A phenylalanine on a β-strand sits at the heart of this site on TsaE, the tRNA threonylcarbamoyladenosine biosynthesis protein, offering both an aromatic ring to pack against and a backbone to pair with. The binder is a 69-residue minibinder. All structures and binding effects described here are computed, and none has been measured in a laboratory.

Target sequence: MDFEGAARRLRAGFVSSSAAEASGFAADFARTLPADFAISLSGDLGTGKTNFVKGIARGLGITETVKSPSFNIFCVYEIPGGGRLAHIDAYRLSSPEAFDNLLVDEVAPPPRILCVEWPEAVEPALPEIGARLKFSIGADGRHCVKLVD

Starting binder: QIEYEERLARFRVLKDGKTVEREAELRVPADGSFGEAELDNVRAALKLSDDEEIRGLAHFSSGDIAVIL

That phenylalanine is target F74. The binder's third strand pairs with the target backbone from N72 to V76, its first helix meets target F71 and I73, and its fourth strand touches target L103 and V107. Each candidate makes replacements in the running best binder and is compared with it.

## Candidate 1

What happens with H59V+I68V, in the binder's third and fourth strands?

Predicted binding is improved, and both replacements enter the running best. Binder V59 keeps the histidine's backbone hydrogen bonds to target F74 and V76, while V68 touches target L103 as the isoleucine did. These unchanged contacts do not explain the gain. Valine's preference for strands may help, but neither replacement is tested alone.

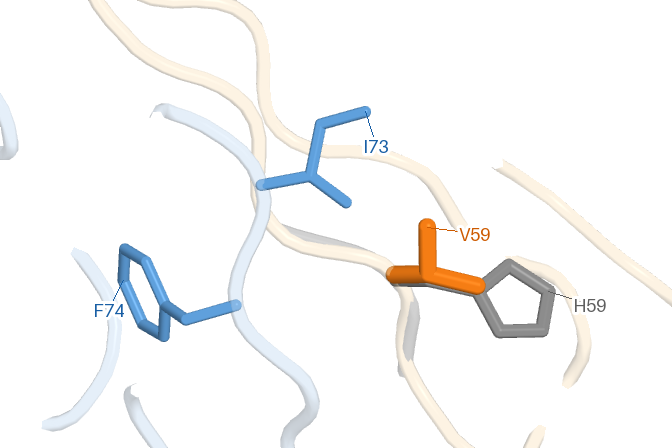
H59V beside target I73 and F74, with the old side chain gray, the new one orange and target residues blue. Only one of the repeated predictions is pictured each time, with dashes for its possible hydrogen bonds; only those that persist from model to model count as bonds in the text.

## Candidate 2

How does the binder take E36Q+L57Q, glutamines in its first helix and third strand?

The pair is expected to reduce affinity and is dropped. In the running best, E36 rests on target F71 and forms a salt bridge with target R92, while L57 covers target I73 and pairs with the backbone of target N72 and F74. The candidate cannot be placed reliably. Losing leucine's hydrophobic surface is one possible cause.

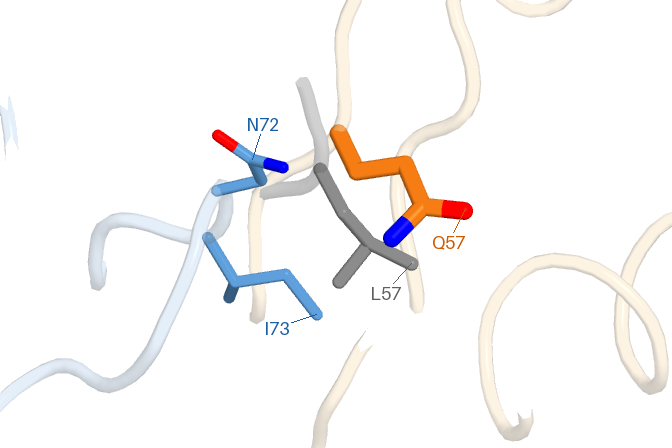
L57Q near target N72 and I73.

## Candidate 3

What about E36D+V59F, a shorter acid in the helix and a ring in the third strand?

This is a poorer predicted binder. D36 only grazes target F71 and lacks the salt bridge to target R92. F59 keeps the strand pairing and reaches target I73, but binder L39 loses its contact there, and binder R12 loses its hydrogen bond to the backbone of target V107. The ring may be displacing L39, though the shorter acid could matter as much.

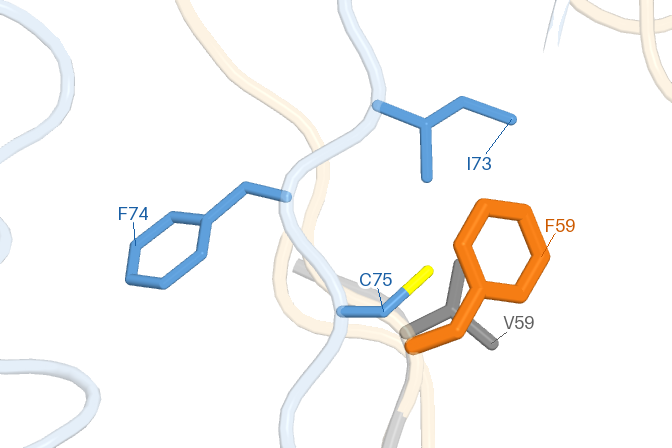
V59F with target I73, F74 and C75.

## Candidate 4

What follows when A58I+A66F enlarges alanines in the third and fourth strands?

Predicted binding is greatly reduced. Binder A58 normally sits against target F74, and A66 against target V107. No trustworthy arrangement emerges for the candidate. Both new side chains are hydrophobic like their surroundings, so bulk at one or both positions is the likelier problem.

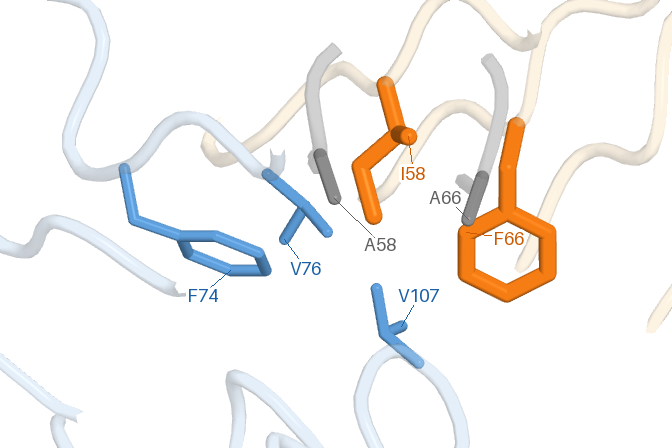
A58I+A66F with target F74, V76 and V107.

## Candidate 5

How does G32S+F34L fare in the loop before the first helix?

It is predicted to be very harmful. Beforehand, binder G32 brushes target K67 and F34 lies against target I73; afterward, the binder's position is uncertain. Serine may restrict a turn that glycine allows, or leucine may cover the surface less well than a flat ring.

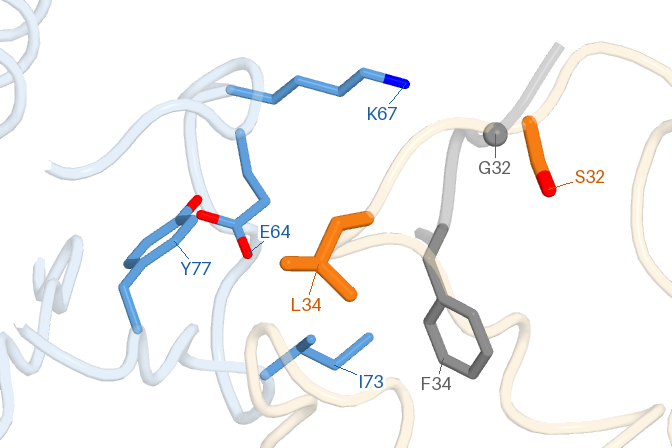
G32S+F34L laid onto the earlier design's pose, with target E64, K67, I73 and Y77.

## Candidate 6

What if F34W+F60E replaces the phenylalanines of that loop and the third strand?

The result is a much poorer predicted binder, with no dependable model of the complex. In the running best, F34 contacts target I73 and F60 covers target V76 and V107. A charged glutamate against those valines is probably costly, since they cannot replace the water it would shed. Tryptophan's share is unknown.

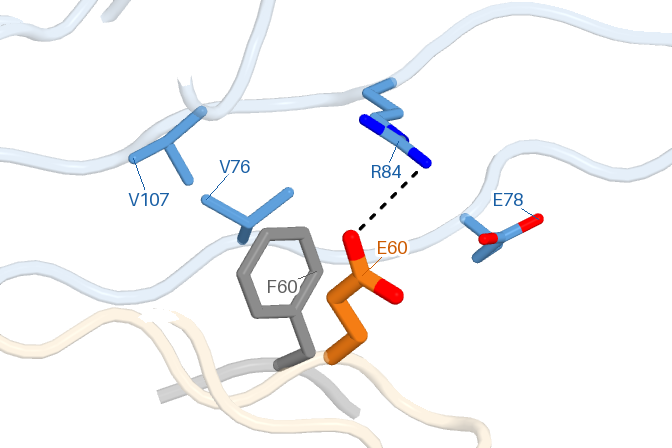
F60E among target V76, E78, R84 and V107.

## Candidate 7

What does E38L do in the first helix?

It is expected to enhance affinity and is carried forward. The glutamate has no lasting contact with the target, whereas leucine settles against target I73, plausibly extending the hydrophobic cluster there. Binder F34 also gains contacts with target K67 and C75, and the backbone of binder I54 now hydrogen-bonds to target N72. The gain comes despite the loss of the salt bridge between binder E36 and target R92.

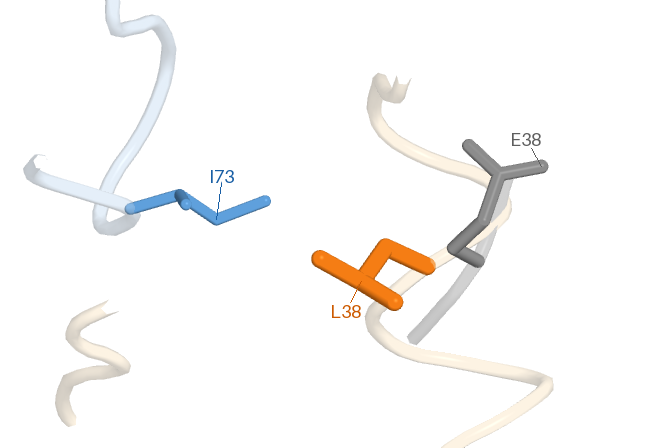
E38L beside target I73.

## Candidate 8

How does the third strand respond to A58L alone?

Predicted binding is sharply reduced. Alanine's methyl group meets target F74, but with leucine the binder finds no convincing placement. Because position 58 lies between residues that pair with the target backbone, a larger side chain may wedge the strands apart.

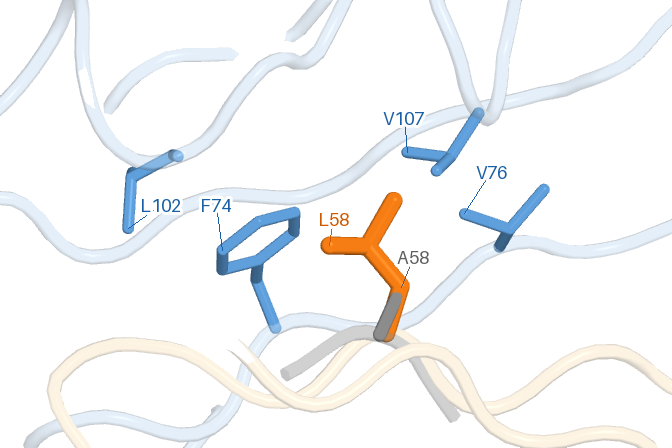
A58L with target F74, V76, L102 and V107.

## Candidate 9

What comes of E36L, in the first helix?

This replacement is predicted to be very harmful. Binder E36 leans on target F71, and leucine might seem a natural partner for that ring, yet the modelled complex is too uncertain to show its contacts. The position may be partly exposed to water and prefer a polar tip.

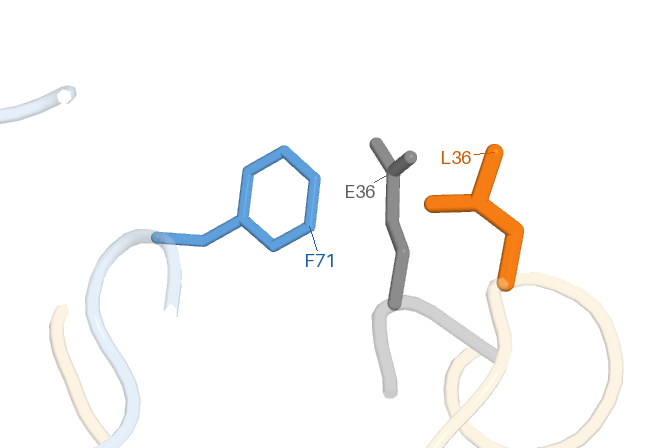
E36L laid onto the earlier design's pose, next to target F71.

## Candidate 10

What if L39A+A58I shrinks a helix residue while enlarging a strand residue?

The combination is expected to reduce affinity greatly. Binder L39 ordinarily touches target I73 and A58 touches target F74, but this candidate has no well-defined docking position. Crowding at 58 would agree with the A58L result, and thinner cover over target I73 could add to the loss.

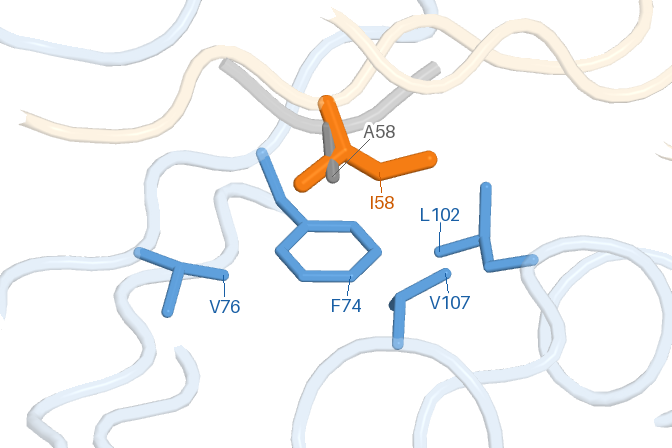
A58I with target F74, V76, L102 and V107.

## Candidate 11

What is the effect of F34Y+E36Q, in the loop and the adjoining helix?

Predicted binding is greatly improved, and this becomes the running best. Y34 keeps the phenylalanine's contacts with target K67, I73 and C75 and adds backbone hydrogen bonds to target S68 and S70. Q36 stays against target F71. Binder G32 shifts its backbone bond from target K67 to S68, and binder L39 now reaches target N72.

The new bonds join backbone to backbone without using tyrosine's hydroxyl, which suggests that the whole loop sits better. Neither replacement can take sole credit. E36Q also appears in the poorer candidate 2, a reminder that a pair's outcome says little about either member.

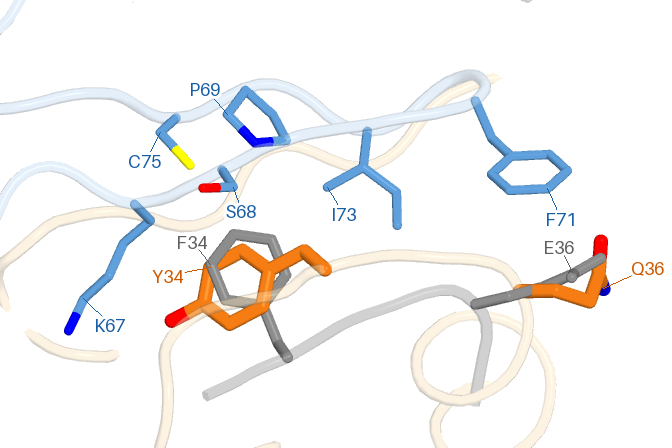
F34Y+E36Q with target K67, S68, P69, F71, I73 and C75.

## Candidate 12

How does L57W+S61I fare, in the third strand and the loop after it?

It gives a far poorer predicted binder whose placement is unresolved. Binder L57 had joined the strand pairing and covered target I73. S61 had nestled against target E64 and Y77 while hydrogen-bonding to the backbone of target V76 and E78. Tryptophan may be too large for its spot, and isoleucine both adds bulk and removes serine's hydroxyl.

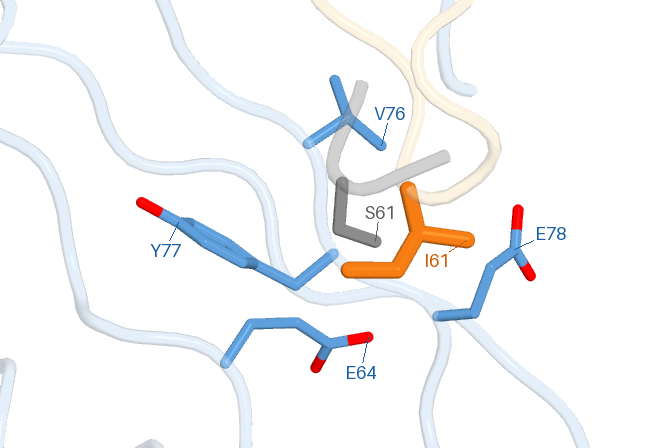
S61I laid onto the earlier design's pose, with target E64, V76, Y77 and E78.

## Candidate 13

What happens when Y34F+L38E restores starting residues in the loop and helix?

Predicted binding is strongly reduced. F34 retains only the contact with target I73, and E38 gives up leucine's hold on that residue. The loop's backbone bonds to target S68 and S70 vanish, as do the contacts of binder L39 and I54 with target N72. Binder L14 gains a contact with target E106, but neither this nor the retained Q36 appears to compensate.

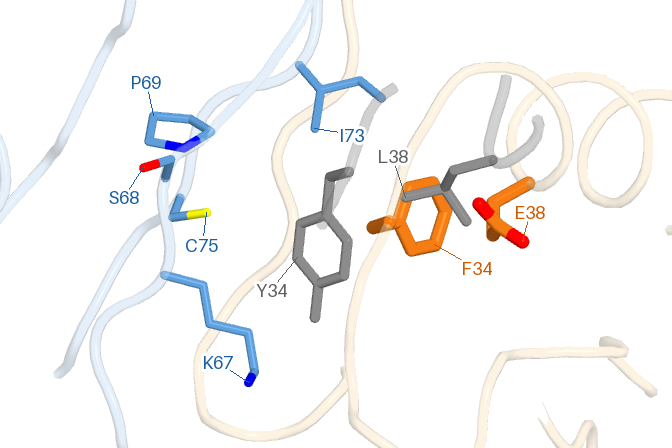
Y34F+L38E with target K67, S68, P69, I73 and C75.

## Candidate 14

What about L14M+F60W, hydrophobic exchanges in the first and third strands?

Together they are predicted to be harmful. Binder L14 skims target L103, E106 and V107, whereas M14 rests on V107. W60 covers target V76 and V107 as phenylalanine did, but neighboring S61 loses its hydrogen bond to the backbone of target E78. The larger ring may nudge the end of the strand, although its effect is not isolated.

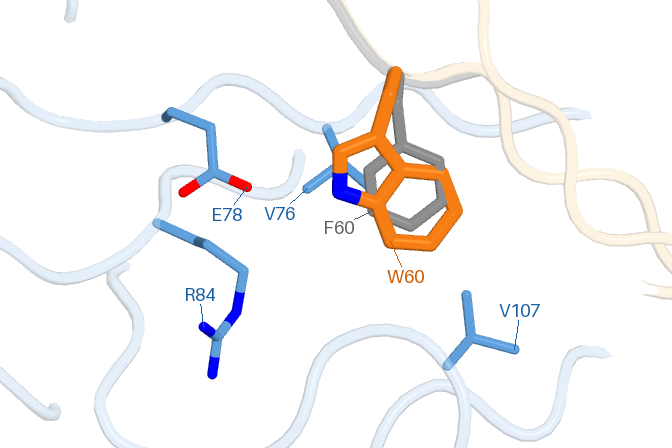
F60W among target V76, E78, R84 and V107.

## Candidate 15

Where does A58V, in the third strand, leave the design?

It is expected to reduce affinity by a wide margin. Alanine touches only target F74, while valine also reaches target V76 and V107, and binder L39 picks up target F71. However, binder R12 and A66 both lose their contacts with target V107. The branched side chain may prop the surfaces apart, so touching more residues need not mean fitting better.

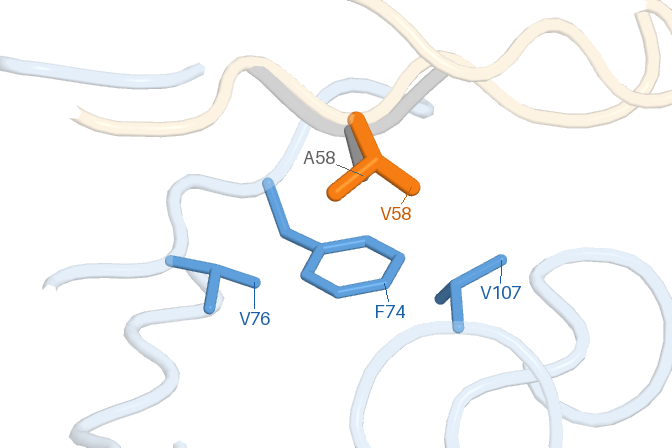
A58V with target F74, V76 and V107.

## Candidate 16

What does V68A do in the fourth strand?

It makes a poorer predicted binder. Alanine still touches target L103, but hydrogen bonds to the target backbone disappear between binder R12 and target V107 and between binder S61 and target E78. Valine's extra volume may help hold the sheet at a suitable angle.

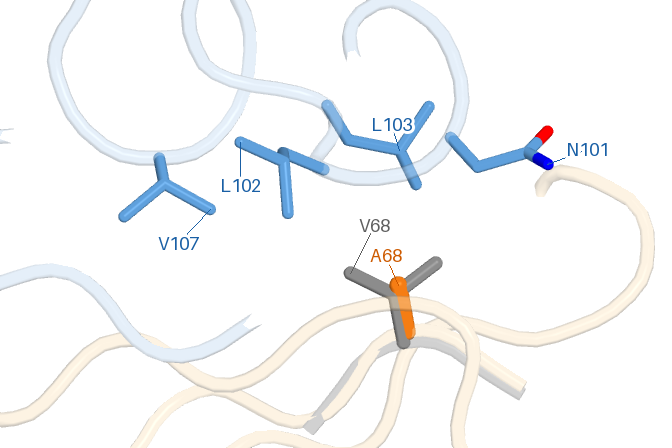
V68A with target N101, L102, L103 and V107.

## Candidate 17

How does L39I+I54S fare, in the first helix and the loop before the third strand?

Predicted binding is greatly reduced. I39 keeps leucine's contact with target I73 but not with N72, and S54 lacks isoleucine's backbone bond to target N72. Binder G32 and Y34 also lose their backbone bonds to the target loop containing S68 and S70. Either replacement might shift the helix and the loop leading into it.

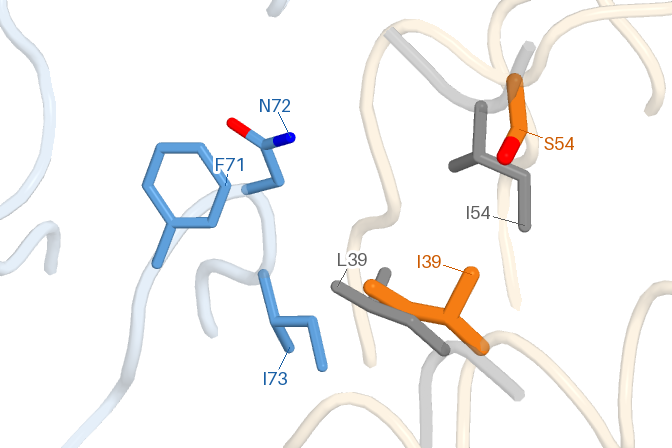
L39I+I54S with target F71, N72 and I73.

## The resulting design

The overall best is candidate 11, which carries F34Y+E36Q+E38L+H59V+I68V. It is a far better predicted binder than the starting design, and its interface is modelled with confidence.

Final binder: QIEYEERLARFRVLKDGKTVEREAELRVPADGSYGQALLDNVRAALKLSDDEEIRGLAVFSSGDIAVVL

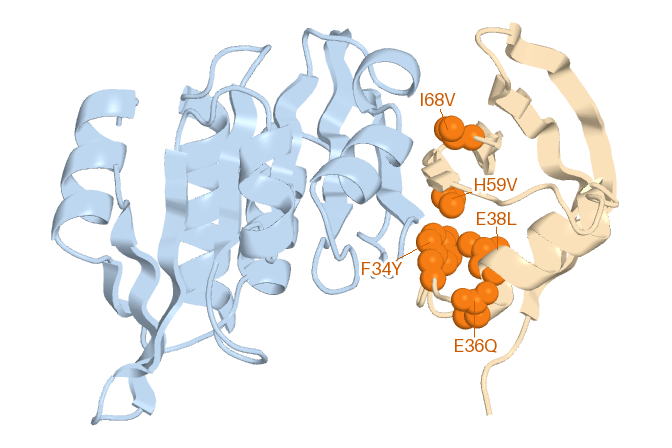
The whole final complex, with the target pale blue, the binder pale orange and side chains that differ from the start as orange spheres.

## What does this target want from a binder?

The predictions favor a binder strand paired with the target backbone from N72 to V76. Along that binder strand, they favor leucine at 57, a very small alanine at 58 facing target F74, valine at 59 and phenylalanine at 60 over target V76 and V107, followed by a small, polar serine at 61. Beside it, binder A66 and V68 supply compact hydrophobic contacts with target V107 and L103.

They also favor surrounding target I73 with binder Y34, L38, L39 and L57, while the backbone of binder G32 and Y34 pairs with the neighboring target loop. Binder position 36 seems to suit a long polar side chain against target F71, with no need for a salt bridge.

The clearest things to avoid in the binder, each predicted from lone replacements, are enlarging A58, putting leucine at 36 and trimming V68 to alanine. Paired replacements argue less firmly against a charge or a larger ring at 60, a polar or oversized residue at 57, added bulk at 61 or 66, and changes to L39.